# Fitting a nanobody to a helical face of a PadR regulator

A protein surface that mixes leucines and alanines with glutamates, lysines and arginines poses a chemical problem. A binder has to cover the nonpolar patches without stranding nearby charges away from water, and a side chain that pairs with one charge may be repelled by the next. Here that mostly helical surface belongs to a PadR family transcriptional regulator from Microtetraspora, possibly a single domain of it, and the binder is a 126-residue nanobody.

Nothing here was measured: all structures and outcomes are computed predictions.

Target sequence: MWEPKNLLSPCLLLLLGERPDHGYELVRRLRPLGIVDGDTSTVYRTLRSLERHGCLCSDWAPSGTGPARRVYRITAKGQAELLSWLGTLEETRRRLDYYMRRLAPLIENRRSHPDGV

Starting nanobody: QVQLVESGGGLVQAGGSLRLSCAASGRTFSIKVMGWFRQAPGKEREIVGAIVLKIDKTYYADSVRGRVTISRDYAQNTVYLQMNSLKPEDTAVYYCAAITKSNSDDDDIPDVTVYWGQGTQVTVSS

Here is the predicted structure of the unmutated complex.
């Protein structure tokens, strides 16, 4: 209900802010964040769009045992974009917290019976 | 548009302290985040810390965590960076940034406008 759009973009910026990486590893690193739109084609499309907007840059990096891989890095503009998302995500979190506080009494009423929940 | 003026840089001995100021003018109501970045010789510009103005929440890079504090004037036009326990590796040009207009049109890729100050030199001697 109160979910921000394009969570994939801020998650990719976060991961690349932690360290530069290539696309297939970023797909793997997205799994703990629970991103629904984290399939391979969507991730690569989003990376290219972030690069086109100046939030990322990339170069080919040699691999020790395989073909060269494209490695993405966050730029200063990408870092600024990630910081802008802090405000957006915090507002969403506050709205969700408010919703959950109002939902909880509706559920907790069944557990407040004295017969031992 | 937003104009930013940094001040307070200079030469300081290792272990010392310095307080940087960033005065904002112009369309300051549009600013969502005020940030401090730095660029050392031969390195890319990197974040030092930021404050999200709507919620007064601060964020600091790991390299400076515990040694810097961002604060603001209650008039909301000036942001400060207090730096303590300075090290030679903190030597850099420090830039204030005003981050405006996160893309509220719900586009897939938000687009901010970043206004930069001219920078102020901080030099930490050993």
């Amino acid at each position: 209900m109160w979910e921000p759009k394009n969570l994939l973009s801020p998650c990719l910026l976060l991961l690349l802010g932690e360290r530069p990486d290539h696309g297939y590893e970023l797909v793997r690193r997205l799994r703990p964040l629970g991103i629904v739109d984290g399939d391979t084609s969507t991730v690569y499309r989003t990376l290219r769009s972030l690069e086109r907007h100046g939030c990322l840059c990339s170069d080919w990096a040699p691999s020790g045992t395989g073909p060269a891989r494209r490695v993405y890095r966050i730029t200063a503009k990408g870092q600024a974009e990630l910081l802008s998302w802090l405000g957006t995500l915090e507002e969403t979190r506050r709205r969700l917290d408010y919703y959950m506080r109002r939902l909880a009494p509706l559920i907790e009423n069944r557990r407040s019976h004295p017969d031992g929940v | 548009q937003v104009q930013l003026v940094e001040s307070g840089g200079g030469l300081v001995q290792a272990g010392g302290s310095l307080r940087l100021s960033c005065a904002a003018s112009g369309r300051t109501f549009s600013i969502k985040v005020m940030g401090w970045f730095r660029q050392a010789p031969g390195k890319e510009r990197e974040i030092v810390g930021a404050i999200v103005l709507k919620i007064d929440k601060t964020y600091y890079a790991d390299s400076v965590r515990g040694r810097v504090t961002i604060s603001r004037d209650y008039a909301q036009n000036t942001v400060y960076l207090q730096m303590n326990s300075l090290k030679p590796e903190d030597t850099a040009v420090y830039y204030c940034a005003a981050i405006t207009k996160s893309n509220s049109d719900d586009d897939d890729i938000p687009d901010v406008t970043v206004y930069w100050g001219q920078g102020t030199q901080v030099t930490v001697s050993s």

Residues are numbered sequentially along each chain, not by an antibody scheme, and CDR1 to CDR3 are the nanobody's binding loops. Each candidate makes one or more replacements in the incumbent, the best design so far, and is compared with it.

## 1. I109S

In CDR3, I109 lies against target S49, L50 and H53. I109S is predicted to be binding-neutral, so the starting design remains the incumbent.

Serine keeps no lasting contact, and binder D108 loses its backbone hydrogen bond to target S9, while binder K32 gains a hydrogen bond to target T88. Either isoleucine contributes little here or the new bond compensates.

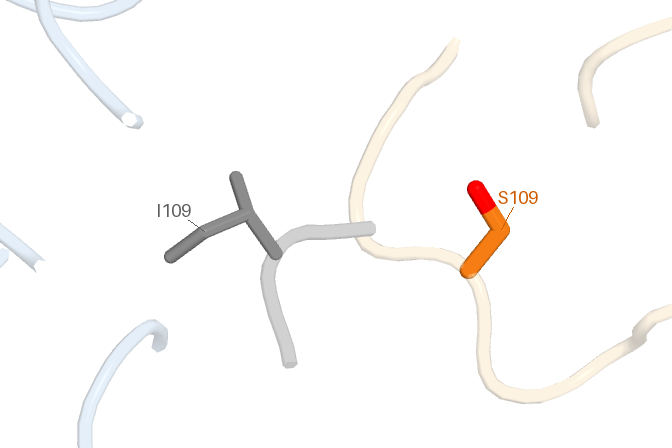
I109S, with the old binder laid onto the new pose, the old side chain gray and the new one orange; target residues, blue in these close-ups, are too distant to be drawn here. In every panel, a dashed line is a polar contact in that particular model; only those that persist from model to model count as bonds in the text.

## 2. I109F

The same isoleucine, beside target S49, L50 and H53, now becomes phenylalanine. According to the prediction, I109F makes the binder better at holding the target, and this candidate becomes the incumbent.

The ring keeps L50 and H53 and reaches target C55 and E81, while binder D111 settles against H53. Backbone hydrogen bonds from binder I47 to target Q79 and binder D108 to target S9 disappear. A broad aromatic face probably covers this patch in a way that neither serine nor isoleucine can.

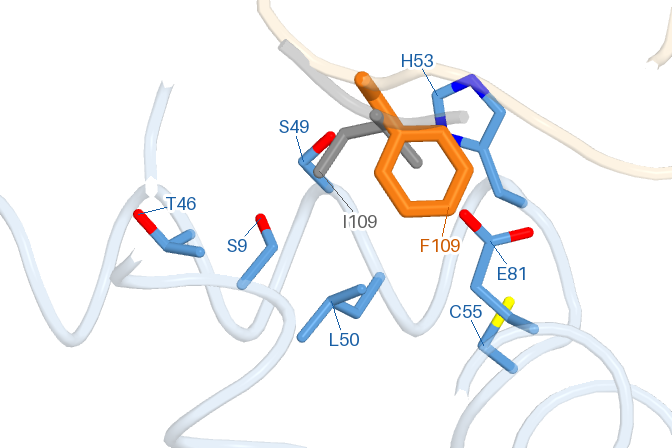
I109F among target S49, L50, H53, C55 and E81.

## 3. V52A, Y59V and I99E

In CDR2, V52 touches target G87 and Y59 rests on target L86. In CDR3, I99 covers target A80 and L83. With V52A, Y59V and I99E, predicted affinity falls steeply, and the incumbent stays.

The complex has no reliable pose, so new contacts cannot be read. Shrinking two side chains and putting a charge against a nonpolar patch could each be costly.

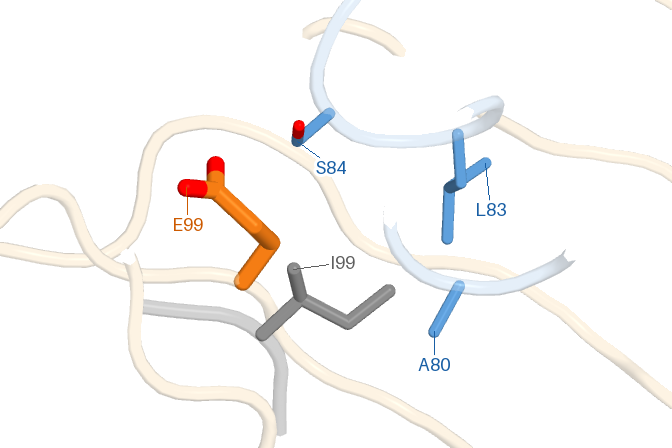
I99E with target A80, L83 and S84.

## 4. F29S, I55L and F109V

F29 in CDR1 makes no regular contact, I55 in CDR2 lies along target E90 and R94, and F109 meets target L50, H53, C55 and E81. F29S, I55L and F109V leave the modelled hold looser than the incumbent's, and are dropped.

S29 stays off the target and L55 keeps the same partners. V109 retreats to S49, L50 and H53, and binder D111 leaves H53, although binder D108 regains its bond to target S9. Losing the ring is the likeliest cause, but it is not isolated.

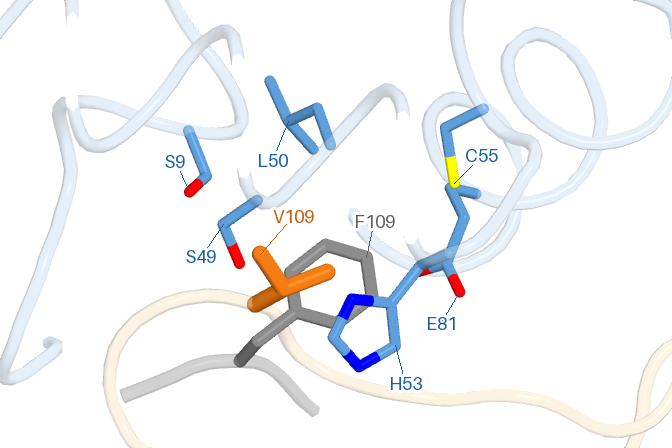
F109V near target S49, L50, H53, C55 and E81.

## 5. D108Y and P110V

In CDR3, D108 has a backbone hydrogen bond with target N6, and P110 leans on target W85. D108Y with P110V is computed to be binding-neutral, and neither is kept.

Y108 rests against N6, and V110 only grazes target E81. Hydrogen bonds appear between binder I47 and target Q79, and between binder K101 and target T88. The gains and losses seem to cancel.

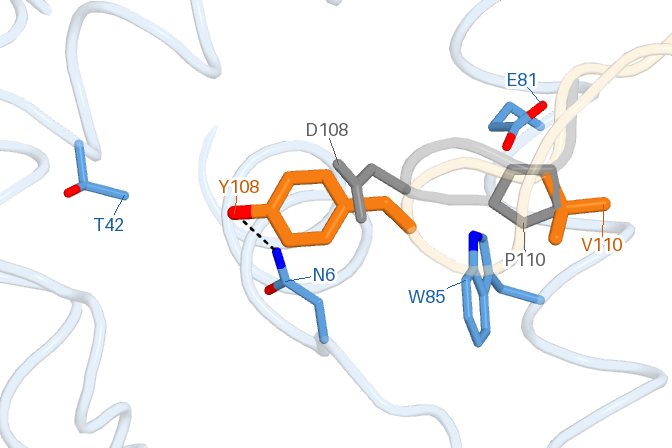
D108Y and P110V with target N6, T42, E81 and W85.

## 6. A50F and V52F

These small CDR2 residues face a target helix, A50 at L83 and V52 at G87. According to the prediction, A50F and V52F make the binder worse at holding the target, so both are discarded.

Both rings touch L83 and L86, and F52 also covers G87. Elsewhere, binder V33, P110 and D111 lose target L83, W85 and H53, respectively. The added bulk may prop the surfaces apart: a local gain in contact can cost fit across the interface.

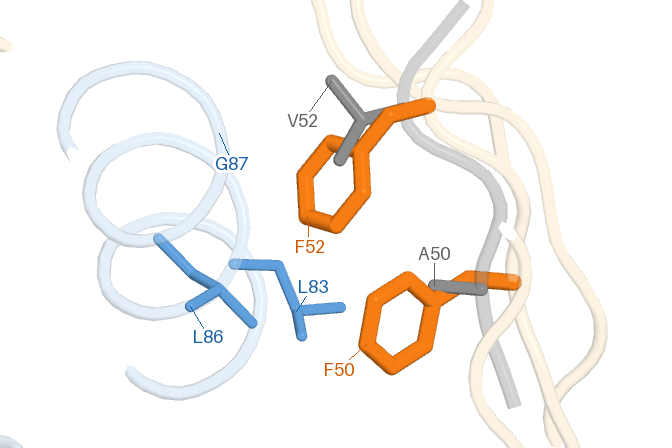
A50F and V52F beside target L83, L86 and G87.

## 7. V33M, Y59K and P110F

V33 in CDR1 touches target L83, while Y59 sits on target L86 and P110 on target W85. With V33M, Y59K and P110F, expected affinity drops sharply, and the incumbent stands.

M33 keeps L83. K59 keeps L86 and forms a salt bridge with target E90, but binder K57 loses its own bridge to that glutamate. F110 occupies target L50, H53 and C55, while binder F109 and D111 lose H53 and F109 picks up target P10. The new residues appear to compete for partners that were already taken.

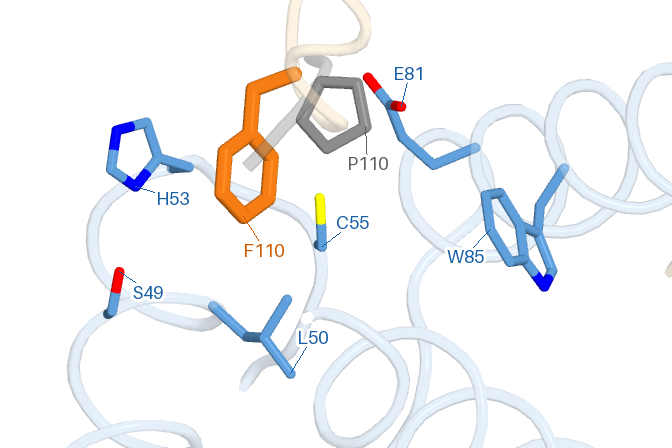
P110F near target L50, H53, C55 and W85.

## 8. K54R, Y59R and D111P

K54 in CDR2 touches target E91 near the like-charged R95, and Y59 covers target L86. D111 in CDR3 touches target H53 and pairs with K77, close to the like-charged E81. K54R, Y59R and D111P leave the predicted hold much looser, and none is carried forward.

R54 pairs with E91 but remains near R95. R59 keeps L86 and takes target E90 from binder K57, while approaching the positive target R93. P111 merely brushes E81, giving up H53 and K77. The new salt bridges probably cannot repay the lost ones and the added repulsion.

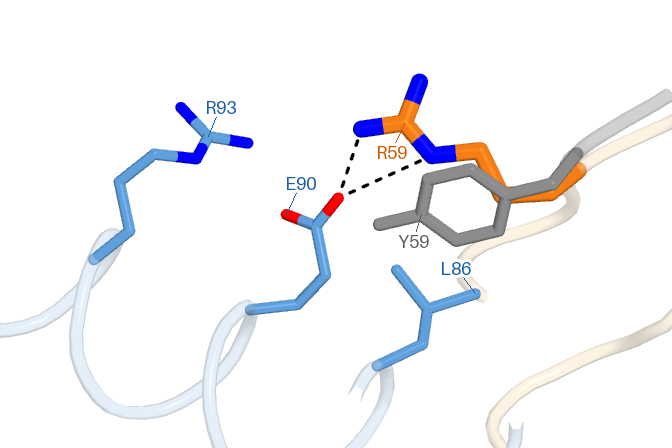
Y59R with target L86, E90 and R93.

## 9. K32S and I99M

K32 in CDR1 has no persistent contact in the incumbent, and I99 covers target A80 and L83. K32S with I99M is a large predicted loss for binding, and the pair is dropped.

S32 stays clear of the target. M99 keeps both partners and adds target S84, and binder V114 reaches A80, but binder D111 loses target H53 and K77. The longer methionine may displace CDR3, although an effect of removing the lysine cannot be excluded.

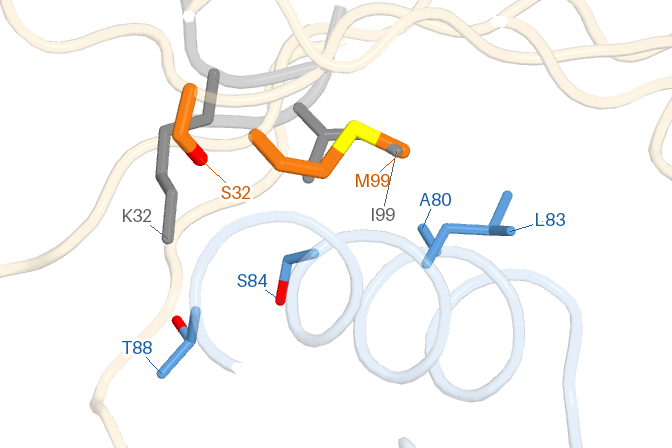
K32S and I99M with target A80, L83, S84 and T88.

## 10. V52I, I55L and P110K

V52 touches target G87, I55 lies along target E90 and R94, and P110 meets target W85. According to the prediction, V52I, I55L and P110K improve the binder's hold, and all three enter the new incumbent.

I52 spans L86 and G87, L55 adds target E91, and binder I47 recovers its backbone hydrogen bond to target Q79. K110 only skims target E81. Modest changes in nonpolar shape plausibly improve the CDR2 fit without the crowding of aromatic rings. No replacement can be credited alone, and I55L was also part of the unfavorable candidate 4.

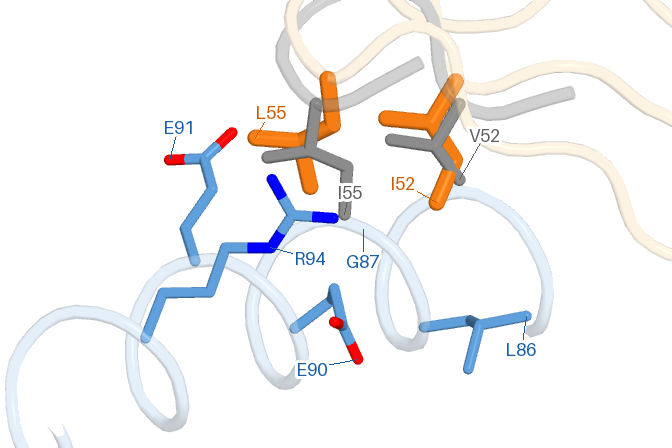
V52I and I55L along target L86, G87, E90, E91 and R94.

## 11. K32N, L55Q and V112Y

K32 still lacks a regular partner, and L55 touches target E90, E91 and R94. V112 in CDR3 sits against target E81 and has a backbone hydrogen bond with it. With K32N, L55Q and V112Y, computed affinity falls a long way, so the incumbent is retained.

The binder cannot be placed with confidence. Tyrosine may be too large at 112, or glutamine too polar at 55, but there are no dependable contacts to decide the matter.

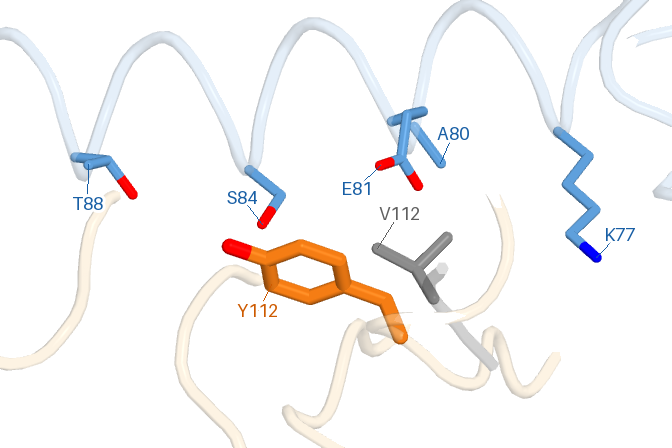
V112Y, laid onto the earlier design's pose, with target K77, A80, E81, S84 and T88.

## 12. L53V and K101P

L53 in CDR2 makes no sustained contact, and K101 in CDR3 just brushes target S84 and T88. L53V and K101P leave the predicted hold tighter, and this candidate takes over as incumbent.

Neither new residue has a lasting target contact. Instead, binder K32 now lies against S84 and hydrogen-bonds to both its side chain and its backbone. The benefit looks indirect: proline may stiffen CDR3 or make room for K32, though valine could also contribute.

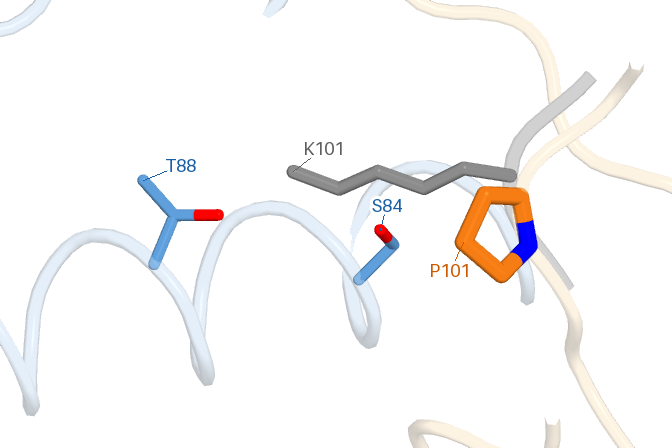
K101P near target S84 and T88.

## 13. N103P and V112I

N103 in CDR3 is off the interface. V112 touches target A80 and E81, with a backbone hydrogen bond to E81. N103P with V112I is binding-neutral in the model, and the incumbent is unchanged.

P103 also makes no contact. I112 keeps both neighbors but loses the hydrogen bond, while binder D107 gains a backbone bond to target N6 and binder F109 reaches target C55. This looks like an even exchange.

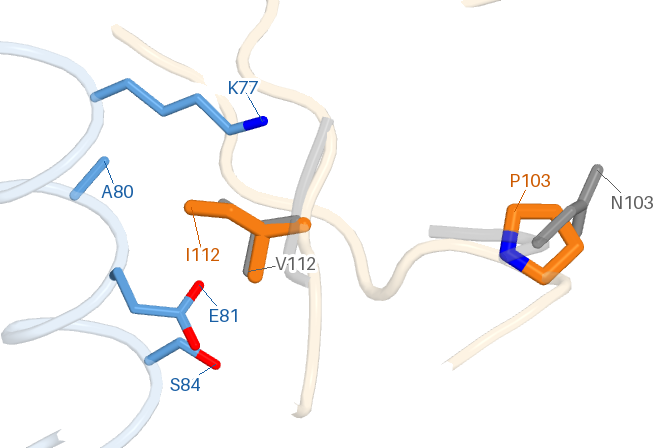
V112I and N103P, with target K77, A80, E81 and S84.

## 14. D107P

D107 in CDR3 has no stable partner in the incumbent. According to the prediction, D107P makes the binder no better or worse at holding the target, and it is not adopted.

Proline makes no contact either, and binder K54 is no longer close to the like-charged target R95. The aspartate side chain appears dispensable.

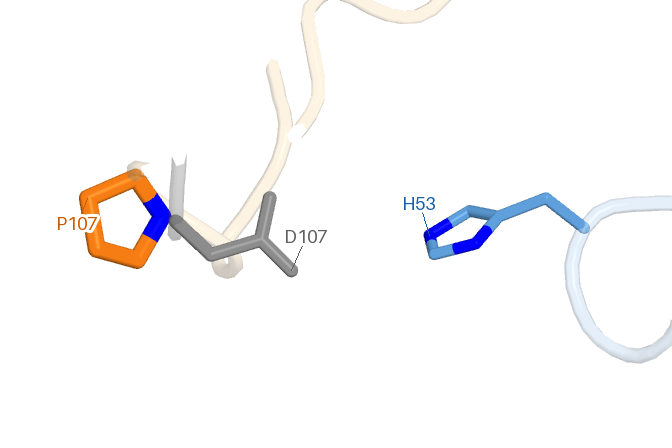
D107P with target H53.

## 15. Y59V, F109I and V112F

Y59 covers target L86 and now hydrogen-bonds to target E90. F109 touches target L50, H53 and E81, and V112 touches A80 and E81. With Y59V, F109I and V112F, modelled affinity falls heavily, and all three are dropped.

V59 makes only glancing contact with target L83 and L86, I109 reaches just S49 and L50, and F112 trades A80 for S84. Binder K32 loses S84 altogether, while binder D108 gains a salt bridge with target R45. Removing two well-placed rings, and adding one that may displace K32, could explain the result.

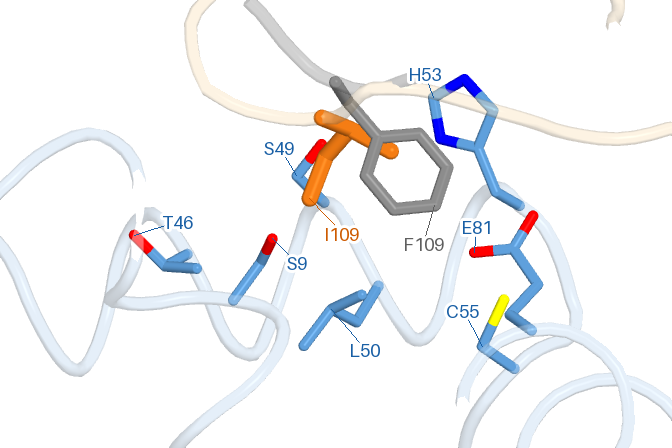
F109I near target S49, L50, H53 and E81.

## 16. L55Q and D111E

L55 lies across target E90, E91 and R94, while D111 touches target H53 and pairs with K77. L55Q and D111E leave the expected hold looser than the incumbent's, so neither is kept.

Q55 retains only E90. E111 preserves H53 and the salt bridge and also lies against K77. Binder F109 gains target C55, and binder K57 moves away from target R94. Since position 111 keeps its role, suspicion falls on glutamine, which probably covers the carbon stems of the charged target residues less well than leucine.

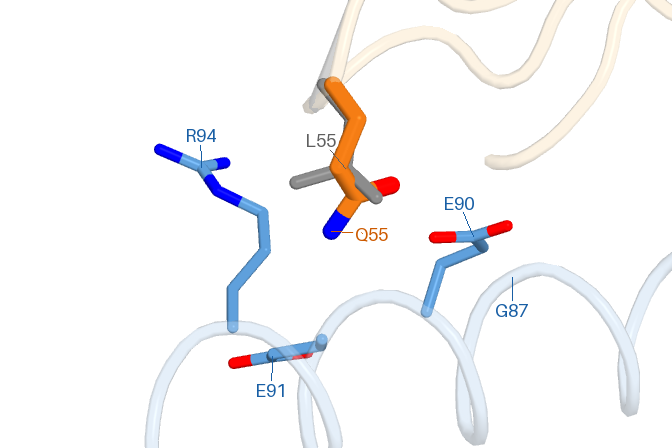
L55Q beside target G87, E90, E91 and R94.

## 17. V112I

V112, which touches target A80 and E81 and has a backbone hydrogen bond to E81, is now replaced alone. V112I is predicted to be binding-neutral, and the incumbent stays.

As in candidate 13, that bond disappears, binder D107 bonds to target N6, and binder F109 reaches target C55. The salt bridge between binder framework residue E44 and target R73 is also lost. An extra carbon seems to fit here without net benefit.

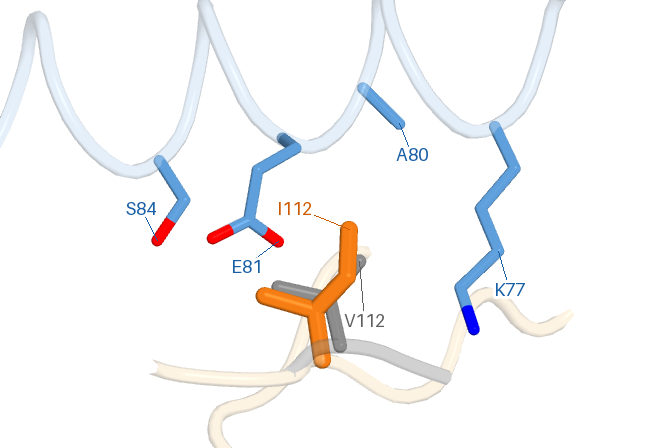
V112I with target K77, A80, E81 and S84.

## The resulting design

The best design overall is candidate 12, which carries V52I, L53V, I55L, K101P, F109 in place of I109, and P110K. It is predicted to bind far better than the starting nanobody, with moderate confidence in the modelled interface.

Final sequence: QVQLVESGGGLVQAGGSLRLSCAASGRTFSIKVMGWFRQAPGKEREIVGAIIVKLDKTYYADSVRGRVTISRDYAQNTVYLQMNSLKPEDTAVYYCAAITPSNSDDDDFKDVTVYWGQGTQVTVSS

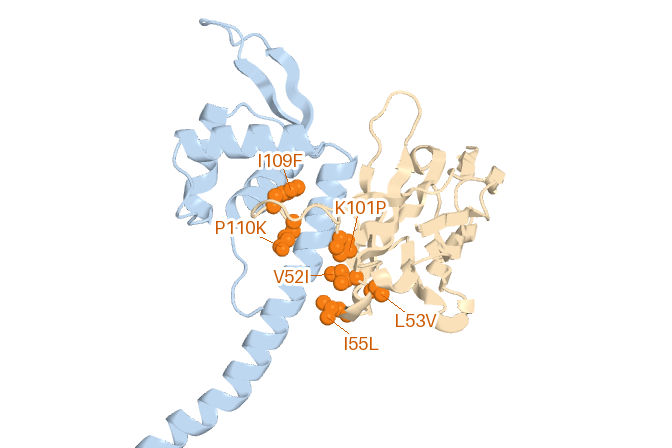
The final complex, with the target pale blue, the binder pale orange and the side chains that differ from the start shown as orange spheres.

## What this target wants from a binder

The predictions favor a close nonpolar fit around target A80, L83, L86 and G87, supplied by binder V33, I47, A50, I52, Y59 and I99. Position 52 appears to suit a medium branched side chain, and position 55 a nonpolar one lying across target E90, E91 and R94. The clearest preference, and the only gain traced to a single replacement, is for phenylalanine at 109 against target L50, H53 and E81.

Around this core, the favored design pairs binder K54 with target E91, K57 with E90, and D111 with K77, while binder K32 hydrogen-bonds to target S84 and T88. Position 112 accepts valine or isoleucine, and 103, 107 and 108 appear tolerant.

The predictions argue against rings at 50 and 52 together, rings at 110 or 112, glutamine at 55, and proline at 111. Every candidate that replaces K32, Y59 or I99 fares much worse. These warnings all come from combined replacements, so the blame for each is uncertain. Across them, the predictions favor added contacts that leave existing partnerships in place, and disfavor bulk or charge that displaces a neighbor.